The starting design was an 86-residue helical minibinder directed against azurin, a bacterial copper protein.

Target sequence: MKQITKFFILVGVVSFTSLSQAACSFDVEVGDYLKFSTPDMAVEKSCESITVNLKHSGKLPANIMGHNWVLSADADVQTLATEGMSAGLVSNYVTPGDARVLAASSVIGGGESTSVTFSTEGLTSGGAYTFFCSFPGHSYSMRGALTVSP

Starting design: DDIDEFVDAMFEFSGGSGEDIDIIIKMLNEMAMTLEFAIKKGNMERAKIWLEMIRKIVKRLKKRPLSKKNRKALRRFERRLRRILQ

Predicted starting complex, target first:
Amino acid sequence: MKQITKFFILVGVVSFTSLSQAACSFDVEVGDYLKFSTPDMAVEKSCESITVNLKHSGKLPANIMGHNWVLSADADVQTLATEGMSAGLVSNYVTPGDARVLAASSVIGGGESTSVTFSTEGLTSGGAYTFFCSFPGHSYSMRGALTVSP
Amino acid sequence: DDIDEFVDAMFEFSGGSGEDIDIIIKMLNEMAMTLEFAIKKGNMERAKIWLEMIRKIVKRLKKRPLSKKNRKALRRFERRLRRILQ
């Protein structure tokens, strides 16, 4: 008696379709220095939302060399940085509920990581946006342009 | 000491050019504003940390050759700091 031989061809097409996430997610390194690893960012409005992953590769604590990632219109940066100083570290150096803050991460210290996700709905193609660190004294060195493509 | 490491990193990263010293003095002014806010809120532990950072940065700046512009800016800053601490 010959048995029926069945060969299952398992067509496991594991499509790596994370293209939209890779184009819509950004890894930013900071450390025991006054610099973002990413000097400028170009985002696409079609992403619908953007994730920024901030990693502090340094050793210094958040109350000494803390960093965050804060997004605003260009015109608002200096006012937000100044008012953020009064808000204190407990508020991540950002005034709570300020509508001019388009996105803000927590302040992190060495060995820590944080993420912020925000909608592109409030962003205008060709608009003038800045990301910066609002930790007191950092905003002059730690800033960059965020540009929005259609 | 974490504050000493912060100060070292600031000056190592800046390279000590005239433009970098301008930025350090702008940072000092922001740190002085933050010191003043901490004092007004009665947060003396935080105020002491800001003051120590400021004093160490100023000490480091005074050991360097400074332009006339930067010497004037540093003197203005030191007058501001004295007013905050009075």

The binder rested on a largely nonpolar patch made mostly of azurin's loops. Its first helix lay against target Leu60, Pro61, Ile64 and Met65. Its second ran from target Leu34 and Tyr140, past Gly137 and Pro136, to the helical residues Met85 and Ser86, while its third reached target Asn63, Phe135 and Pro136. All structures and effects on binding here were computed from a model's assessment of the interface, and none was measured.

The first mutant changed binder phenylalanine 6 to leucine, replacing a ring on the first helix that sat against target Ile64 and Met65. If we introduced this substitution, the prediction went, we would see much looser binding than with the starting design. The mutant could not be placed reliably on azurin. Leucine is also hydrophobic, so the size or flat shape of the ring was probably what mattered.

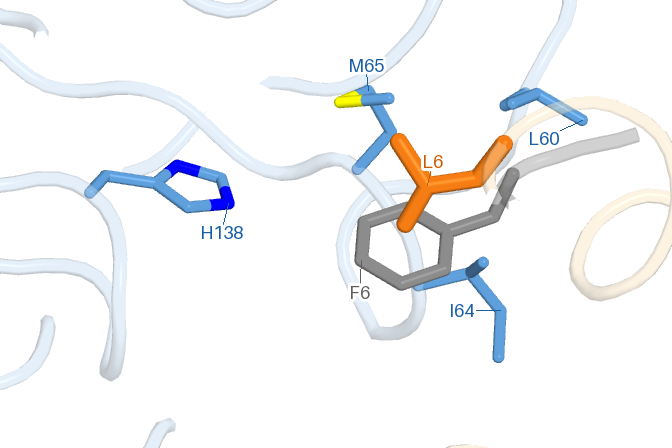
Phenylalanine 6 to leucine, overlaid on the earlier pose, with the old side chain in gray, the new one in orange, and target Leu60, Ile64, Met65 and His138 in blue. Each close-up shows one of several predicted models, with close polar atoms joined by dashes; only those that persist from model to model count as bonds in the text.

On the binder's second helix, methionine 33 to proline replaced a side chain that touched target Met85. This variant was predicted to bind worse than the starting design. Proline still met Met85, but binder Phe37 lost its contact with that residue, and binder Lys41 lost its hydrogen bond to the backbone of target Ser86. Proline cannot donate a helical hydrogen bond and may have distorted the following turns.

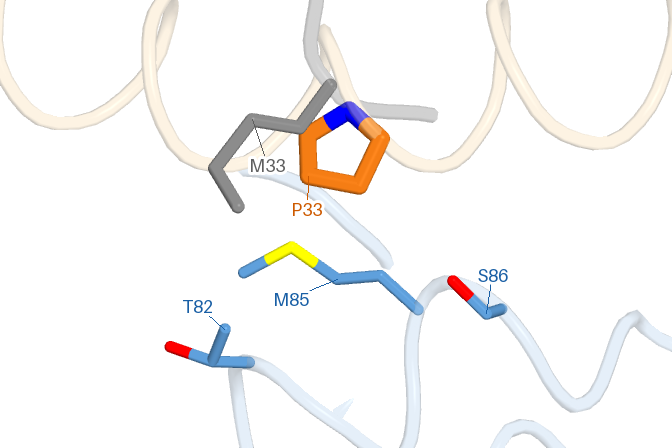
Methionine 33 to proline, shown with target Thr82, Met85 and Ser86.

Methionine 27 to arginine altered a second-helix residue that lay against target Leu34 and Gly137. It was flagged for a large predicted loss of affinity, and no dependable bound arrangement emerged. A likely reason was the cost of pressing a bulky, charged group against a nonpolar spot.

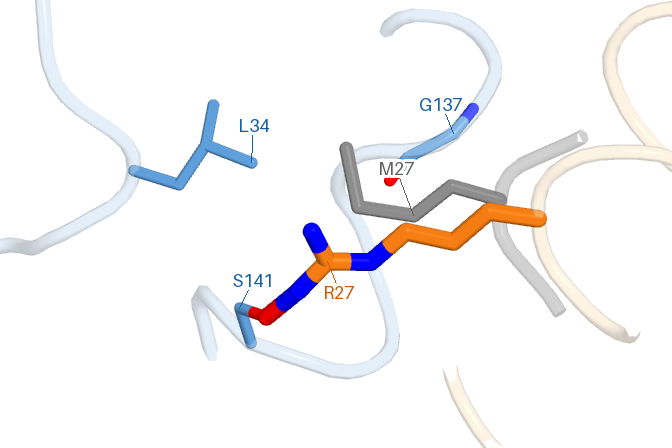
Methionine 27 to arginine, near target Leu34, Gly137 and Ser141.

Further along that helix, phenylalanine 37 to histidine exchanged the ring covering target Met85 and Ser86. Computed binding placed this mutant below the starting design. Histidine touched Ser86 but no longer Met85, and binder Arg46 lost its hydrogen bond to the backbone of target Asn63. The smaller, more polar ring seemed a poorer partner for the methionine.

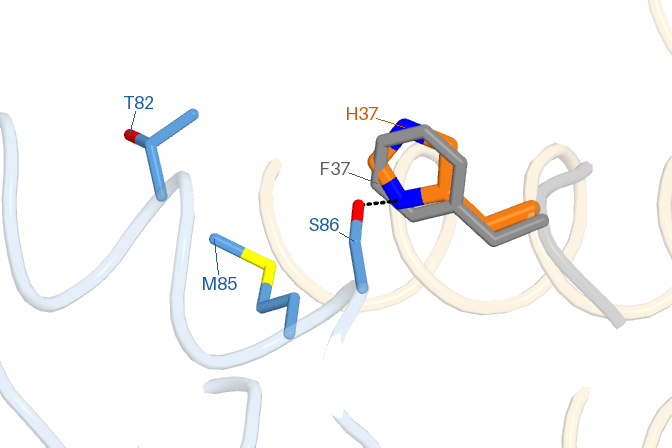
Phenylalanine 37 to histidine, beside target Thr82, Met85 and Ser86.

On the binder's third helix, tryptophan 50 to isoleucine replaced the side chain resting on target Phe135 and Pro136. With isoleucine introduced, predicted affinity fell sharply, and the binder's placement became uncertain. Tryptophan offers a broad face to aromatic and proline rings, which a short, branched side chain probably could not reproduce.

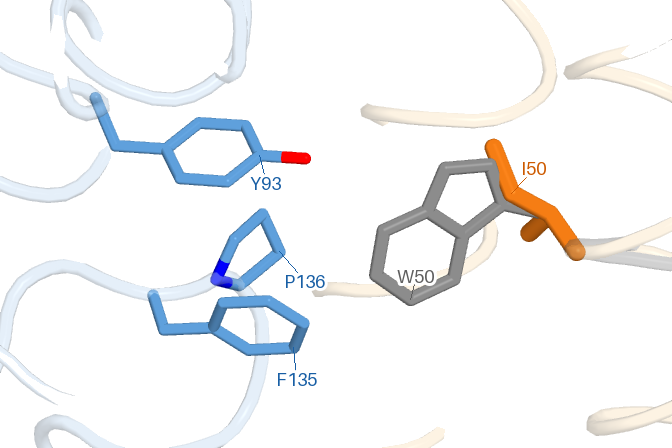
Tryptophan 50 to isoleucine, overlaid on the earlier pose with target Tyr93, Phe135 and Pro136.

Glutamate 30 to histidine changed a second-helix residue that contacted target Met85, Gly137 and Tyr140 and hydrogen-bonded to the Gly137 backbone. On making this substitution, we would expect far looser binding. The model found no convincing complex. Histidine lacks the negative charge and paired oxygens of a carboxylate, which may have been needed to engage this target loop.

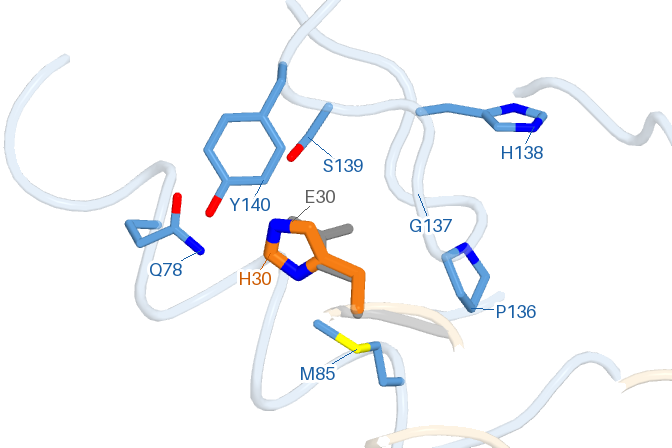
Glutamate 30 to histidine, overlaid on the earlier pose, with target Met85 and the stretch from Pro136 to Tyr140.

Methionine 33 to tryptophan put a much larger side chain at the binder position that leaned on target Met85. By the prediction, this variant bound worse than the starting design. Tryptophan kept Met85 and also reached target Thr82, but the hydrogen bond from binder Lys41 to target Ser86 disappeared, as it had with proline. The added bulk may have shifted that end of the helix, costing more than the new contact returned.

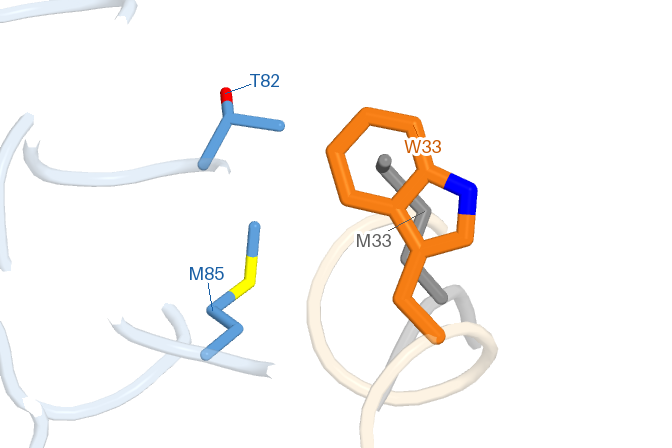
Methionine 33 to tryptophan, with target Thr82 and Met85.

Glutamate 30 to lysine reversed the charge of the binder residue that bonded to the target Gly137 backbone, between Met85 and Tyr140. The calculation flagged a steep drop in affinity and gave no trustworthy pose. Lysine's ammonium group cannot accept a hydrogen bond, so the result supported the idea that this site favored an acidic acceptor.

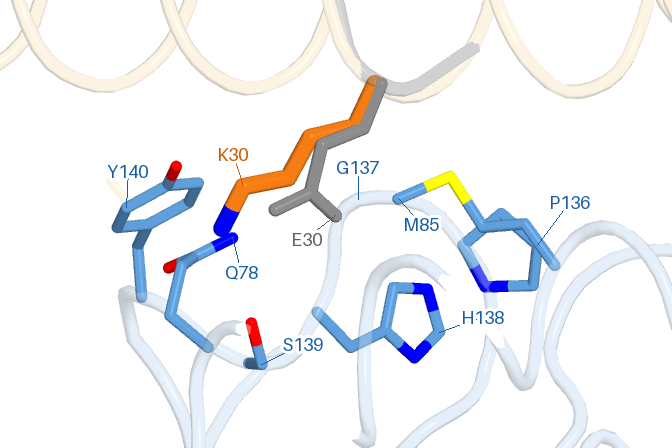
Glutamate 30 to lysine, overlaid on the earlier pose among target residues including Met85, Gly137 and Tyr140.

Lysine 41 to histidine replaced the second-helix residue that hydrogen-bonded to the backbone of target Ser86. Its modelled binding came out far below that of the starting design, with no well-defined position on azurin. Histidine is shorter and stiffer than lysine and mostly uncharged, so it may have been unable to reach and hold the same backbone group.

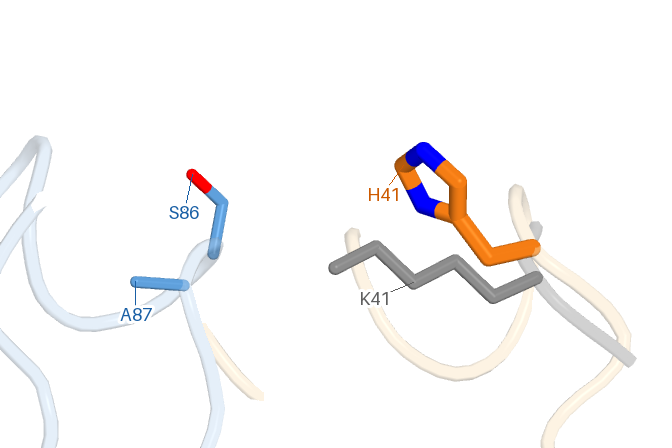
Lysine 41 to histidine, near target Ser86 and Ala87.

Near the start of the binder's first helix, aspartate 2 to phenylalanine changed a residue that touched target Leu60 and Pro61. With the ring introduced, computed affinity dropped steeply, and the complex was no longer predicted with confidence. The old contacts did not explain this, since both target neighbors were nonpolar and might have suited phenylalanine.

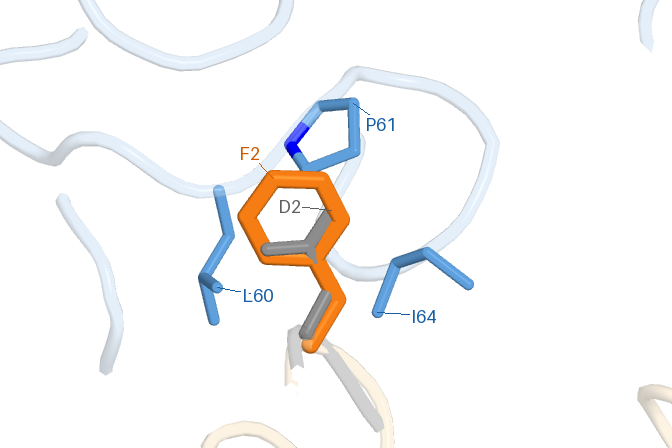
Aspartate 2 to phenylalanine, with target Leu60, Pro61 and Ile64.

One turn along, glutamate 5 to phenylalanine replaced another acidic binder residue, this one lying against target Leu60. If we made this change, the model indicated, binding would be much looser. It yielded no reliable pose, and the cause remained unclear. As at position 2, a nearby leucine was not enough to make an aromatic ring welcome.

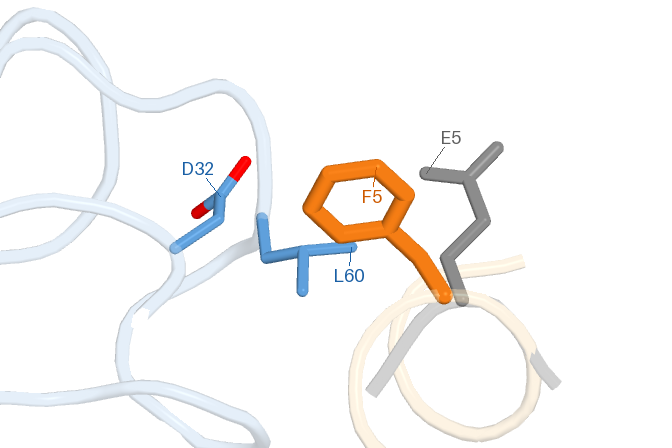
Glutamate 5 to phenylalanine, overlaid on the earlier pose with target Asp32 and Leu60.

Threonine 34 to serine removed a methyl group from a second-helix residue in contact with target Pro136. The variant was predicted to bind better than the starting design and became the working design. Serine kept the Pro136 contact, so the contacts at this position offered no clear explanation. Perhaps the smaller, unbranched side chain let the helix settle more comfortably against the target loop.

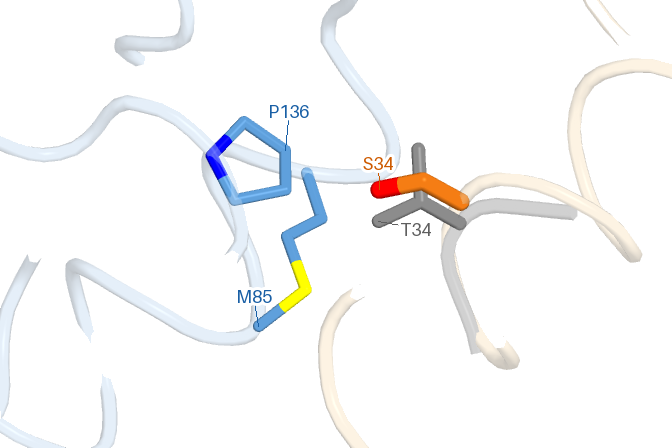
Threonine 34 to serine, beside target Met85 and Pro136.

With binder Ser34 carried forward, arginine 46 to lysine changed a third-helix residue that lay against target Asn63 and hydrogen-bonded to its backbone. This drew a flag for a large predicted affinity loss relative to the working design. Lysine left Asn63 and only grazed target Leu89. Positive charge was preserved, which suggested that arginine's reach and flat, hydrogen-bonding head were the useful features.

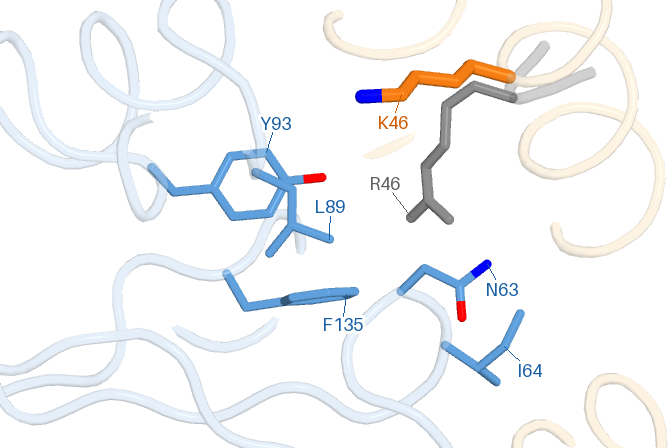
Arginine 46 to lysine, with target Asn63, Ile64, Leu89, Tyr93 and Phe135.

The next mutant was glutamate 30 to isoleucine. In the working design, this glutamate hydrogen-bonded to target Ser139 as well as the Gly137 backbone, and still touched Met85 and Tyr140. Predicted binding placed the mutant far below the working design, and no credible docking was found. Isoleucine's side chain can form no hydrogen bonds, and nonpolar contact apparently could not make up for them.

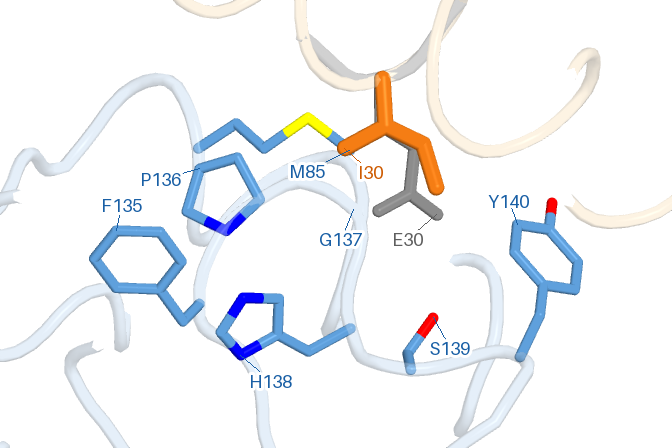
Glutamate 30 to isoleucine, overlaid on the earlier pose, with target Met85 and the stretch from Phe135 to Tyr140.

Phenylalanine 37 to tyrosine added a hydroxyl to the binder ring lying over target Met85 and Ser86. With tyrosine in place, modelled affinity fell. The new residue touched Ser86 and hydrogen-bonded to its backbone, but it gave up Met85, and binder Lys41 lost its own bond to Ser86. Histidine had also lost Met85, suggesting that a wholly nonpolar ring sat best here.

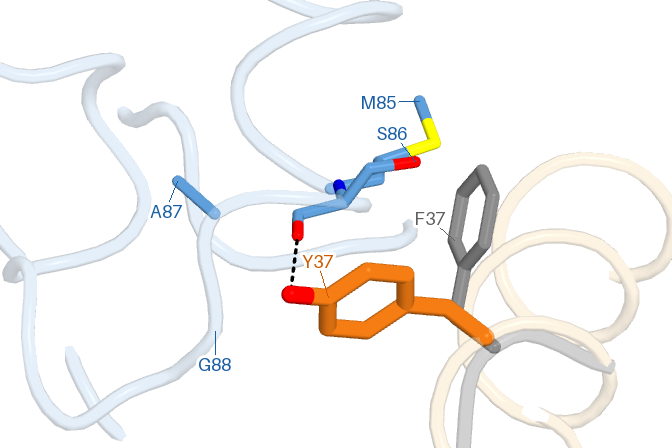
Phenylalanine 37 to tyrosine, near target Met85, Ser86, Ala87 and Gly88.

Serine 14 to phenylalanine changed a binder loop residue that had no consistent contact with azurin. This variant was computed to bind better, and the working design now carried Phe14 along with Ser34. The ring settled against target Leu34, probably extending the nonpolar interface. A close approach between the negative charges of binder Glu5 and target Asp32 also disappeared, which may have helped.

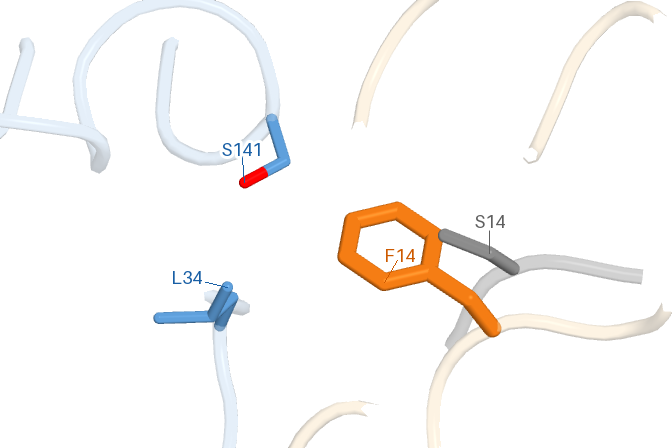
Serine 14 to phenylalanine, with target Leu34 and Ser141.

Glutamate 30 to aspartate shortened the binder side chain that touched target Met85, Gly137 and Tyr140 and bonded to Ser139 and the Gly137 backbone. It was flagged for a predicted affinity gain and joined Phe14 and Ser34 in the working design. Aspartate preserved the packing and the Gly137 bond, while trading the Ser139 bond for one to target Tyr140. Set beside histidine, lysine and isoleucine, this suggested that the carboxylate was the important feature and that a shorter stem positioned it better.

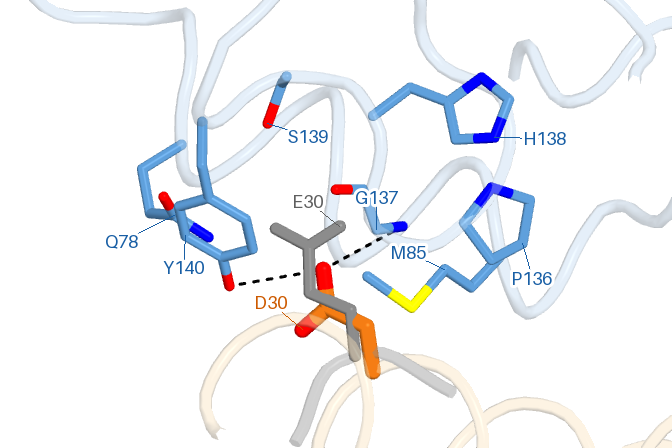
Glutamate 30 to aspartate, among target residues including Met85, Gly137, Ser139 and Tyr140.

Lysine 26 to leucine replaced a second-helix side chain that lay along target Tyr140. Once leucine was introduced, expected affinity fell far below that of the working design, and the binding mode could not be established. Lysine can lay its long, flexible chain on an aromatic ring while keeping its charge in water, an arrangement that branched leucine may have been unable to match.

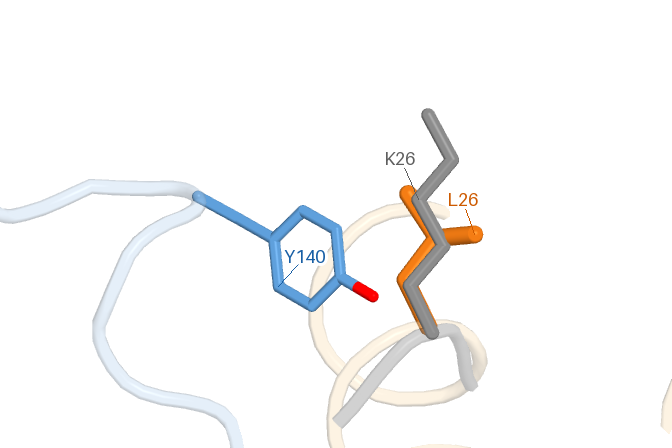
Lysine 26 to leucine, overlaid on the earlier pose with target Tyr140.

The best design overall combined serine 14 to phenylalanine, glutamate 30 to aspartate and threonine 34 to serine. It was predicted to bind far better than the starting design, and its interface was modelled with confidence.

Final design: DDIDEFVDAMFEFFGGSGEDIDIIIKMLNDMAMSLEFAIKKGNMERAKIWLEMIRKIVKRLKKRPLSKKNRKALRRFERRLRRILQ

In this complex, binder Phe13 also lay against target Leu34 and Lys35, binder Met53 met target Ile64, and binder Met33 reached target Thr82 as well as Met85. No mutant tested these additional contacts separately.

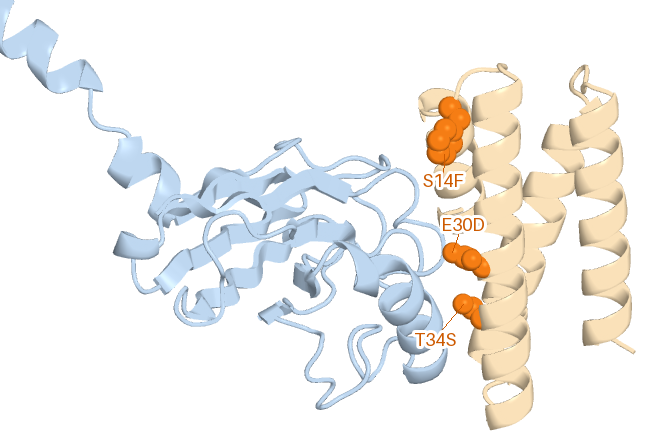
The whole final complex, with azurin in pale blue, the binder in pale orange, and the side chains that differ from the start as orange spheres.

Taken together, the predictions favored a binder that covered azurin's nonpolar patch with closely fitted side chains. Aromatic rings suited binder position 6 against target Ile64 and Met65, position 14 against target Leu34, and position 37 against target Met85 and Ser86, with phenylalanine preferred at each. Binder position 50 favored tryptophan over target Phe135 and Pro136. Flexible methionines suited binder positions 27 and 33, and a small serine suited position 34.

Among the polar contacts, the predictions favored a carboxylate at binder position 30, preferably aspartate, bonding to the target Gly137 backbone and Tyr140. They also favored long, basic side chains: binder Lys41 and Arg46 reaching the backbones of target Ser86 and Asn63, and binder Lys26 lying on target Tyr140. On the binder, they argued against removing the acid at 30, exchanging the rings at 6 or 50 for smaller aliphatic groups, and placing arginine at 27, proline or tryptophan at 33, a polar ring at 37, or phenylalanine at 2 or 5. Shorter replacements at 26, 41 and 46 were all strongly disfavored, even when the charge was kept.